# A minibinder for a Haladaptatus DUF7344 protein

The target was a DUF7344 domain-containing protein from unclassified Haladaptatus.

Target sequence: MSSDFTGVPGANSKNDDVHSDDLDAMMAVLADYRRRYVLYHLRNCETPVEREELADRIIDWDDRTTEHDKPDVLTELHHKHIPKLEEAGIIERDGERVLLDESDVPITSYLDLIRELEPSTSF

Starting minibinder sequence: SEEEEAELEEAKERLIAALREVFADNPEALERALRLFRRAKSPRGYALVLVAGVAVATRHKDDEEIDELFDRYGFREMARAFYRLYRRQQ

The predicted pose of the binder on its target:
Amino acid sequence: MSSDFTGVPGANSKNDDVHSDDLDAMMAVLADYRRRYVLYHLRNCETPVEREELADRIIDWDDRTTEHDKPDVLTELHHKHIPKLEEAGIIERDGERVLLDESDVPITSYLDLIRELEPSTSF
Amino acid sequence: SEEEEAELEEAKERLIAALREVFADNPEALERALRLFRRAKSPRGYALVLVAGVAVATRHKDDEEIDELFDRYGFREMARAFYRLYRRQQ
Repeated sequence: MSSDFTGVPGANSKNDDVHSDDLDAMMAVLADYRRRYVLYHLRNCETPVEREELADRIIDWDDRTTEHDKPDVLTELHHKHIPKLEEAGIIERDGERVLLDESDVPITSYLDLIRELEPSTSF
Repeated sequence: SEEEEAELEEAKERLIAALREVFADNPEALERALRLFRRAKSPRGYALVLVAGVAVATRHKDDEEIDELFDRYGFREMARAFYRLYRRQQ
């Protein structure tokens, strides 16, 4: 039985069959809006992307930060956000740059749904 | 089965109740979330509504606040319920 959101037949054609831990982990990772901003930017630009560019996007999109906060934003990116995204298998590192890794997780579908519910902002 | 149908309905009821509470002060966000919920037709669809609703409801919260919301509304339990039902339908 299929639905409007899932139409996968019983064939073994995709690698998204085992996802209980993925849903739990994905909720926790995507709950932080700054991590979502990172992913929105990575989806919309040429990758790999420098961490400083990601910090700039967080500052641009987060109405609670300014350029004076950039060192703290970079620290959080380096020590918290990038590691959590990497542990979830959503991004890869390329030296000091990062890029999306969608091989194991269909992050685009989750981001599309989340964007429908976000406040009206440019992503 | 009757047990699966009851489990699904219970998870759906918990999800819609949680959406109404977390978006109580934001009727536009609530209406968007309820519209998405009404369009879902599978356990995976409801799980995706849950992921999206949680992500938006936790905006501007730190990790501790997010963990408290997860505990308060049982988001992890809801996700596991929807995933179990999704697996059985494969």

Structures and outcomes alike were computed, with each variant judged by its predicted interface rather than by experiment.

## The central helix and its flanks

The first variant combined p.Ser42Asn, in a binder loop, with p.Ala52Gln, in helix 3, and scored far below the starting design. Ala52 had nestled against the target's Leu113 and Ile114, whereas Ser42 had only grazed the target. With both swaps, the binder could not be placed reliably. A longer, polar side chain probably suited that hydrophobic patch poorly, although neither swap was tested alone.

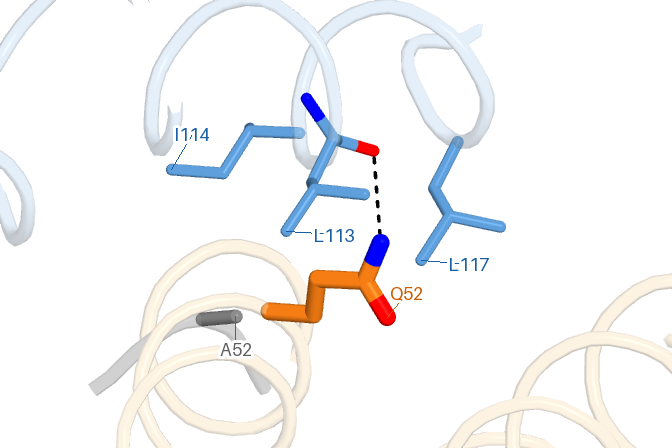
The p.Ala52Gln swap, with the old side chain in gray, the new one in orange and target residues Leu113, Ile114 and Leu117 in blue. Only one of the repeated predictions is pictured each time, with dashes for its possible hydrogen bonds; the discussion ignores those that don't recur across predictions.

Pairing p.Asp63Tyr in helix 4 with p.Tyr83Leu in helix 5 also scored far below the start, which remained the working design. Asp63 had sat near the like-charged target Asp32. Tyr83 had covered the target's Val18, His19, Ser20 and Leu23 and hydrogen-bonded to the Ser20 backbone. Leucine offers neither ring nor hydroxyl, but no dependable pose emerged to show which swap mattered.

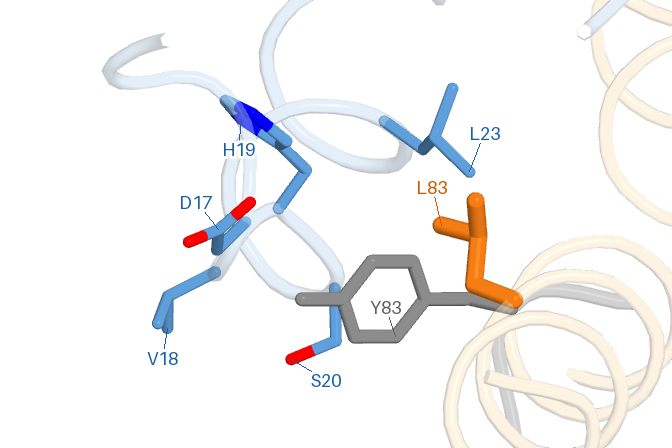
The p.Tyr83Leu swap, laid onto the earlier design's pose, beside target Val18, His19, Ser20 and Leu23.

With p.Ala33Thr in helix 2 and p.Thr58Ala in helix 3, the binder scored above the working design, and both swaps were kept. Thr33 rested against target Leu117, which alanine had scarcely reached. Ala58 still touched target Ala31 but lost threonine's hydrogen bond to its backbone. Fuller cover of Leu117 may have helped, though the credit belonged to the pair.

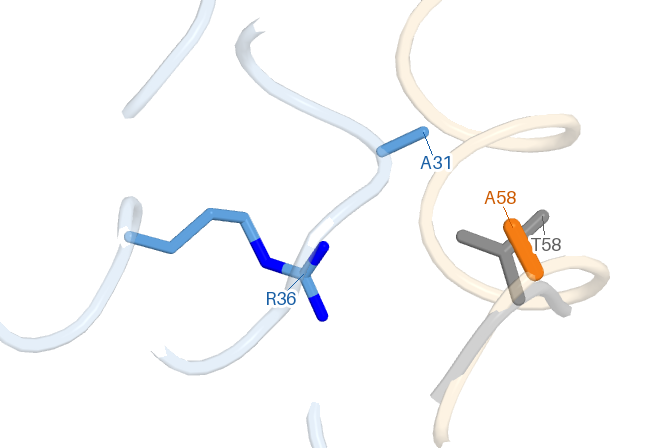
The p.Thr58Ala swap beside target Ala31 and Arg36.

A variant carrying p.Arg59Lys, in the loop after helix 3, and p.Tyr83Pro scored about level with the working design. Arg59 had formed a salt bridge with target Glu118, a hydrogen bond with Tyr37 and contacts with Tyr33 and Pro119. Lys59 made only a backbone hydrogen bond to target Arg36. Pro83 lay against the target's Ser20 and Leu23 without tyrosine's hydrogen bond. The contacts did not explain why these losses cost so little, and neither swap was retained.

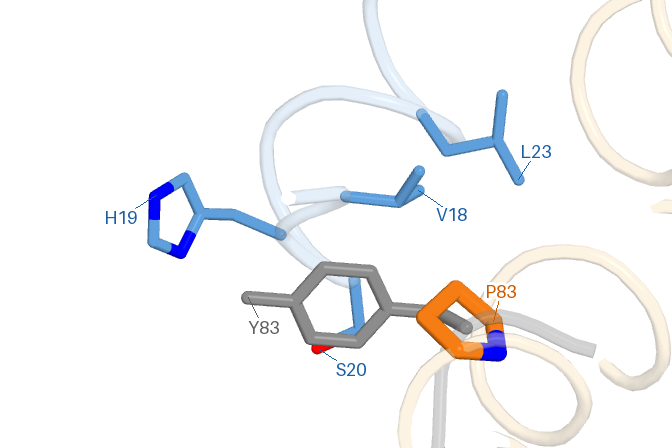
The p.Tyr83Pro swap with target Val18, His19, Ser20 and Leu23.

## Around target Leu23, Met27 and Ile114

The single swap p.Ala79Leu, in helix 5, scored above the working design and was carried forward. Leucine met the same target residues as alanine, Leu23 and Met27, and its larger hydrophobic side chain plausibly filled the space beside them more completely. One helical turn away, the binder's Tyr83 gained a hydrogen bond to target Tyr110, so part of the benefit may have been indirect.

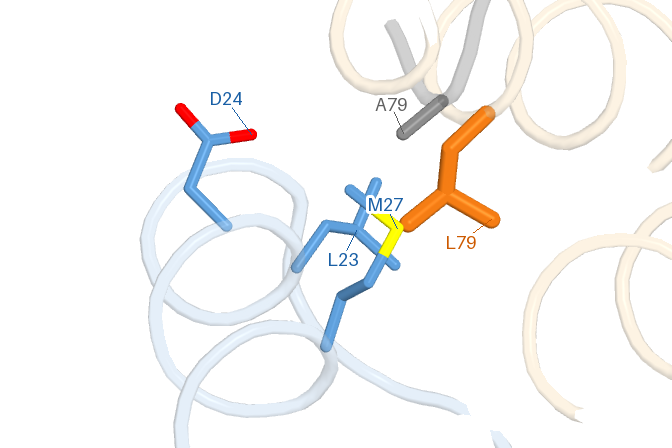
The p.Ala79Leu swap next to target Leu23, Asp24 and Met27.

Next, p.Tyr83Val scored far below the new working design. Tyrosine had reached the target's Val18, Leu23 and Tyr110, while the short valine kept only Leu23. Distant hydrogen bonds to the target's Asp4 and Thr6 vanished too. Since proline had been tolerated here earlier, in another background, the tyrosine may have become important only once it engaged Tyr110.

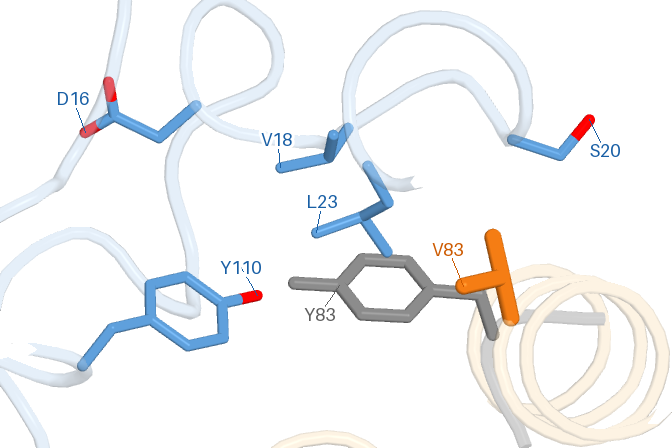
The p.Tyr83Val swap among target Val18, Ser20, Leu23 and Tyr110.

In helix 3, p.Ala55Glu fell far below the working design. Alanine's methyl group had been tucked against target Ile114, and the glutamate variant yielded no trustworthy arrangement of the complex. The site probably lacked room for a long, charged side chain, which is also costly to withdraw from water.

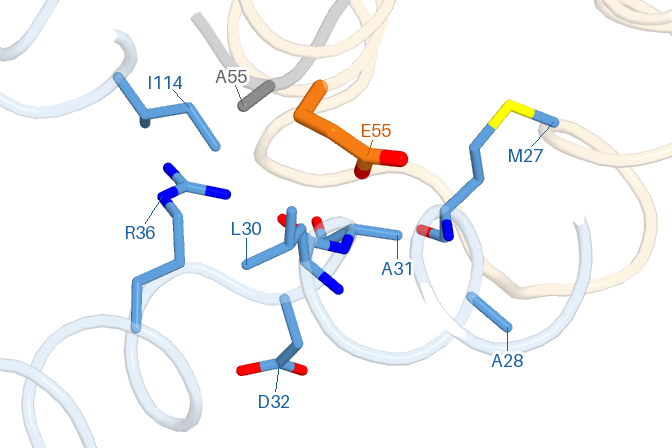
The p.Ala55Glu swap near target Leu30, Ala31, Arg36 and Ile114.

## The target's N-terminal segment and Met27 patch

Early in helix 3, p.Arg44Gln scored below the working design. Arginine had formed a salt bridge with target Asp4, whereas the neutral glutamine found no lasting partner. The binder's Arg39 also lost its hydrogen bonds to target Thr6. The decline may therefore have reflected a wider loosening of the target's N-terminal segment, beyond the missing charge.

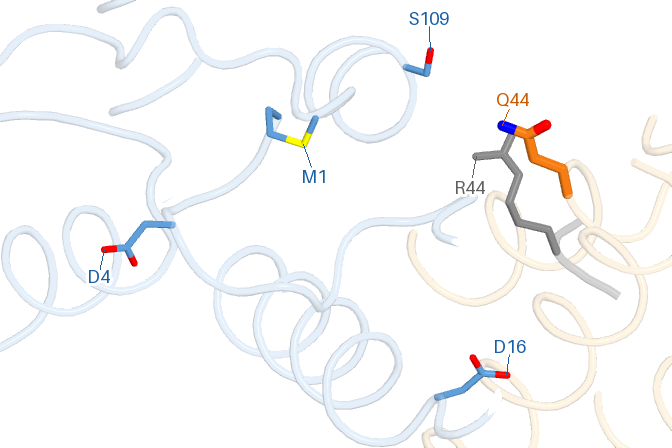
The p.Arg44Gln swap with target Met1, Asp4, Asp16 and Ser109.

Together, p.Ala47Leu in helix 3 and p.Phe70Gln in helix 4 scored on a par with the working design and were not adopted. Binder position 47 merely brushed target Tyr110 with either side chain. Gln70 kept phenylalanine's contact with target Met27 but lost Ala28, suggesting that an aromatic ring was dispensable there.

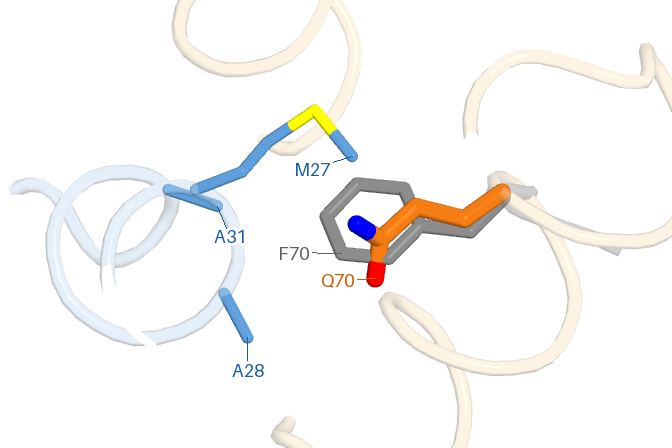
The p.Phe70Gln swap facing target Met27, Ala28 and Ala31.

Combining p.Lys41Gln, in the loop before helix 3, with p.Leu79Val put the variant far below the working design. Lys41 had run alongside the target's Ser3, Asp4 and Phe5, pairing backbone to backbone with Asp4, but Gln41 only skimmed target Thr6. Val79 still touched target Leu23 and Met27, with less bulk. The released segment, the smaller side chain or both could have been responsible.

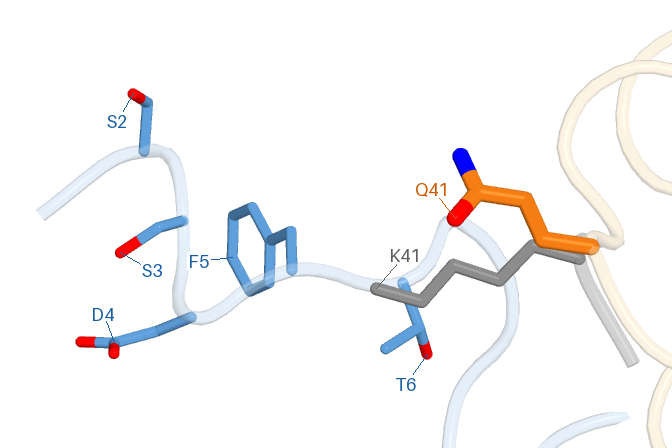
The p.Lys41Gln swap along the target segment from Ser2 to Thr6.

The pair p.Lys41Arg and p.Tyr83Val likewise scored far below the working design. Arg41 preserved the backbone bond to target Asp4 and lay against Phe5 and Thr6, so the loop stayed engaged. Val83 again reached only target Leu23. Because that valine had caused a large drop by itself, it was the likelier cause.

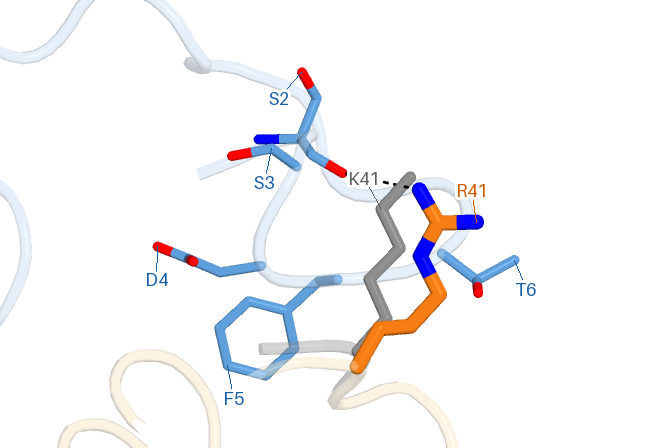
The p.Lys41Arg swap beside target Ser3, Asp4, Phe5 and Thr6.

A variant with p.Leu48Arg in helix 3 and p.Phe70Leu in helix 4 scored above the working design and replaced it. Arg48 retained leucine's contacts with the target's Phe5, Ser109 and Tyr110, adding a salt bridge to Asp4 and a hydrogen bond to Ser109. Arginine can suit such a boundary, with its hydrocarbon stem against nonpolar groups and its charged tip among polar ones. Leu70 kept the contacts with target Met27 and Ala28, and the contributions of the two swaps were not separated.

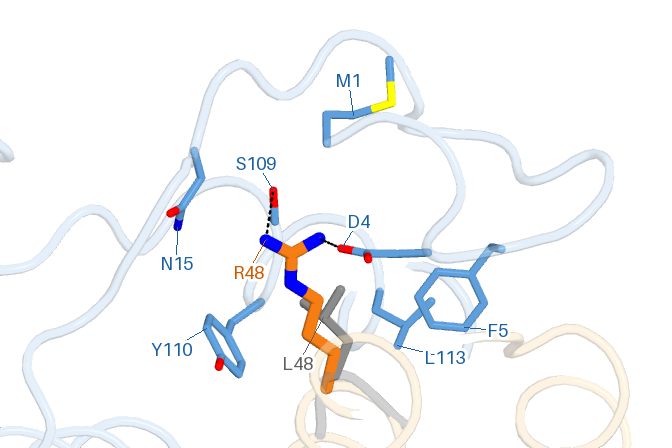
The p.Leu48Arg swap among target Asp4, Phe5, Ser109 and Tyr110.

## The face of helix 3 and the preceding loop

Within helix 3, p.Val51Gly and p.Ala55Lys together scored far below the working design. Val51 had spanned target Met27 and Tyr110, and Ala55 had abutted target Ile114. The variant's placement was too uncertain to interpret. Glycine removes hydrophobic surface and tends to destabilize helices, while lysine, like glutamate before it, may have been too large for position 55.

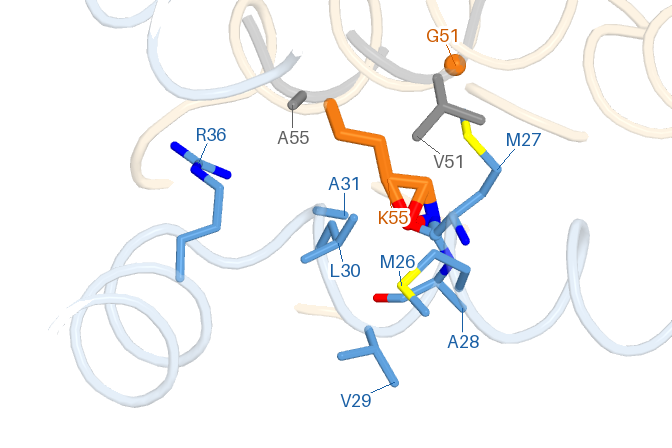
The p.Ala55Lys and p.Val51Gly swaps near target Met27, Leu30, Ala31 and Arg36.

Introducing p.Lys41Glu in the loop and p.Val49Ile in helix 3 left the binder below the working design. Both original residues had touched target Phe5, and neither replacement did. Glu41 also lost the backbone bond to target Asp4. Repulsion between those acidic side chains was a possible cause, although neutral glutamine had also let go in an earlier paired variant.

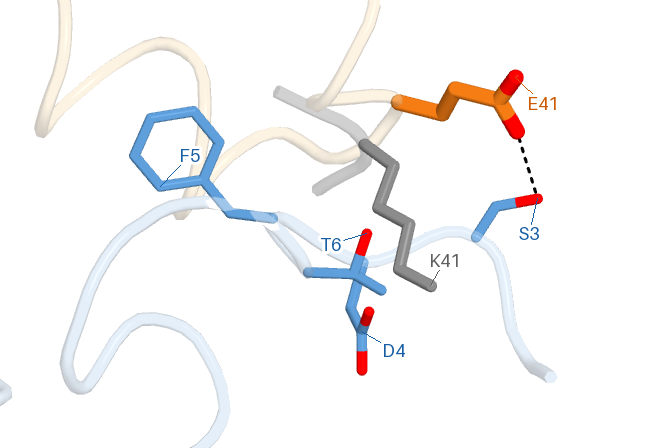
The p.Lys41Glu swap with target Ser3, Asp4, Phe5 and Thr6.

The combination of p.Val51Leu in helix 3 and p.Asp67Ser in helix 4 scored far below the working design. Local contacts explained little: Leu51 still met target Met27 and Tyr110, and Asp67 had hardly engaged the target. Elsewhere, binder Arg32 lost hold of target Leu117, and binder Arg39 lost its backbone pairing with target Thr6. The larger leucine may have disturbed the seating of the helix.

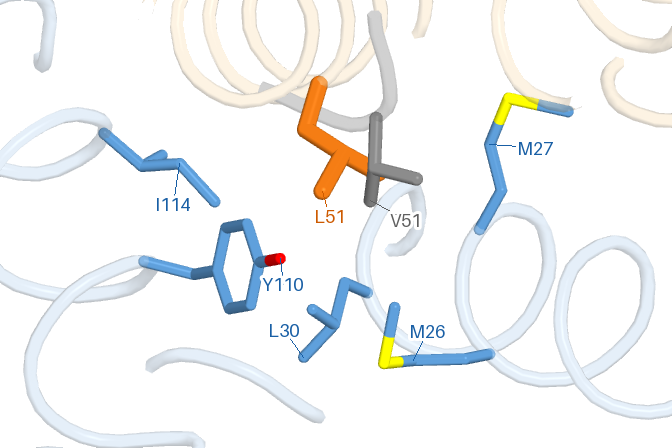
The p.Val51Leu swap amid target Met27, Leu30, Tyr110 and Ile114.

## The target segment from Asp4 to Val8

On its own, p.Arg44Met scored about the same as the working design, which kept its arginine. Methionine gave up the salt bridge to target Asp4 and made only glancing contacts. That bridge was thus dispensable here, perhaps because the binder's Arg48 now also paired with Asp4. Glutamine had been tried before Arg48 was present, so the two swaps were not directly comparable.

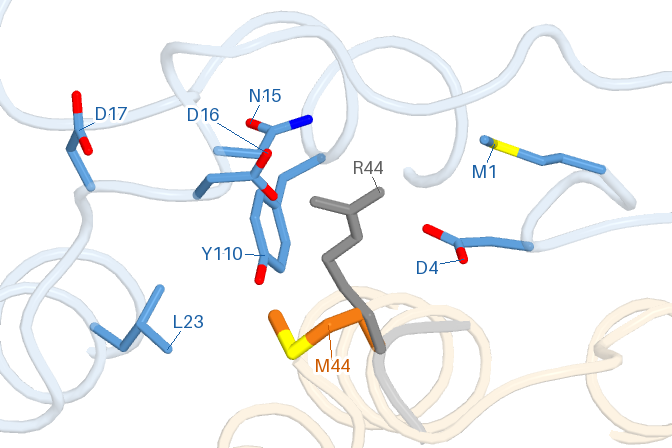
The p.Arg44Met swap near target Asp4, Leu23 and Tyr110.

With p.Arg39Val in helix 2 and p.Asp67Met in helix 4, the variant landed far below the working design. Arg39 had hydrogen-bonded to the backbone of target Thr6 and Gly7, leaned on Val8 and formed a salt bridge with Glu116. Neither new residue held a persistent contact, and the binder shifted, shedding contacts with target Asp4 and Phe5. Losing the arginine seemed the likelier cause, although both variants that altered Asp67 fared poorly.

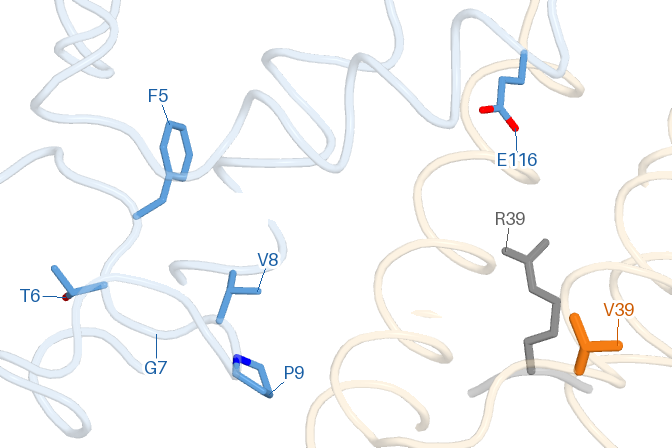
The p.Arg39Val swap alongside target Thr6, Gly7, Val8 and Glu116.

## Helix 5 and the Leu117 edge

Joining p.Arg32Asn in helix 2 to p.Leu79Phe gave a variant that scored below the working design. Arg32 had hydrogen-bonded to the backbone of target Glu116 and Leu117, a distance the shorter asparagine apparently could not span. Phe79 left target Met27 for the stretch from Ser20 to Leu23, hinting that the ring did not fit where leucine had. Either change could have accounted for the decline.

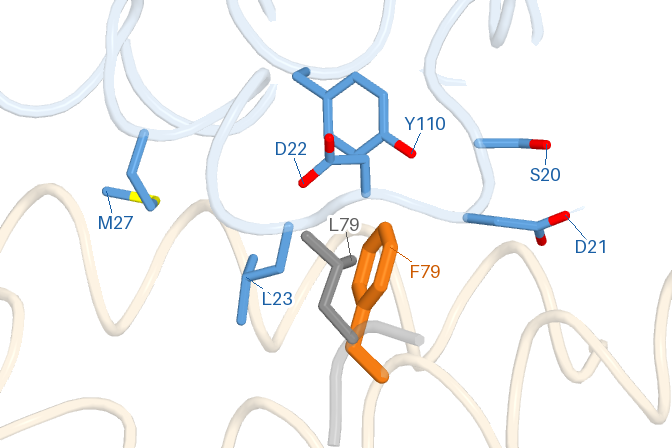
The p.Leu79Phe swap with target Ser20, Asp21, Asp22, Leu23 and Met27.

In helix 5, p.Phe75Trp scored roughly even with the working design and was set aside. Both aromatic side chains rested on target Met27. The larger ring reached no additional target residue, suggesting that the position had spare room but little to gain from filling it.

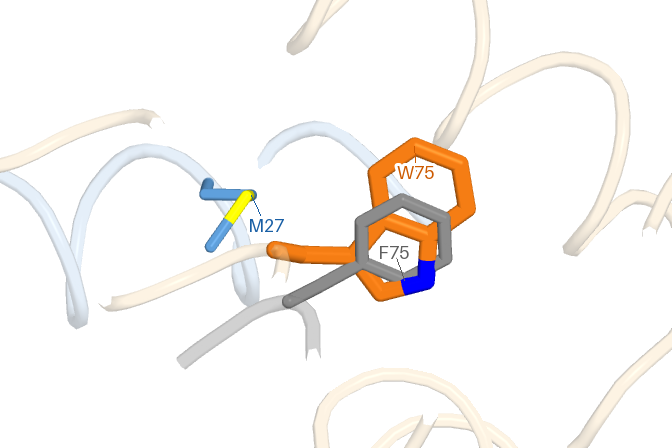
The p.Phe75Trp swap beside target Met27.

## The interface as a whole

The best design carried p.Ala33Thr, p.Leu48Arg, p.Thr58Ala, p.Phe70Leu and p.Ala79Leu. It scored far above the start, and its interface was predicted with confidence.

Final sequence: SEEEEAELEEAKERLIAALREVFADNPEALERTLRLFRRAKSPRGYARVLVAGVAVAARHKDDEEIDELLDRYGFREMLRAFYRLYRRQQ

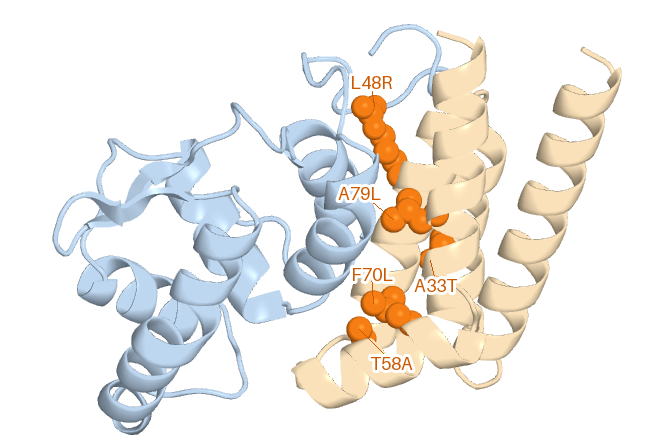
The whole final complex, with the target in pale blue, the binder in pale orange and side chains that differ from the start as orange spheres.

The predictions favored a closely fitted hydrophobic center, with binder Val51, Ala52 and Ala55 against the target's Met27, Tyr110, Leu113 and Ile114. Beside it, they preferred leucine at binder position 79, covering target Leu23 and Met27, together with Tyr83 hydrogen-bonded to target Tyr110. Binder positions 70 and 75 were more permissive.

Around that center, the favored side chains were long and basic. Binder Arg39 and Arg48 each linked the target's N-terminal segment to its helical surface, Lys41 lay along the same segment, and Arg32 reached the backbone near target Leu117. Much of this evidence came from paired swaps, so the individual roles remained inferences. With that caution, the predictions argued against bulky or charged residues at binder positions 52 and 55, a change of size at 51, valine at 83, and short or acidic replacements for the basic residues at 39 and 41.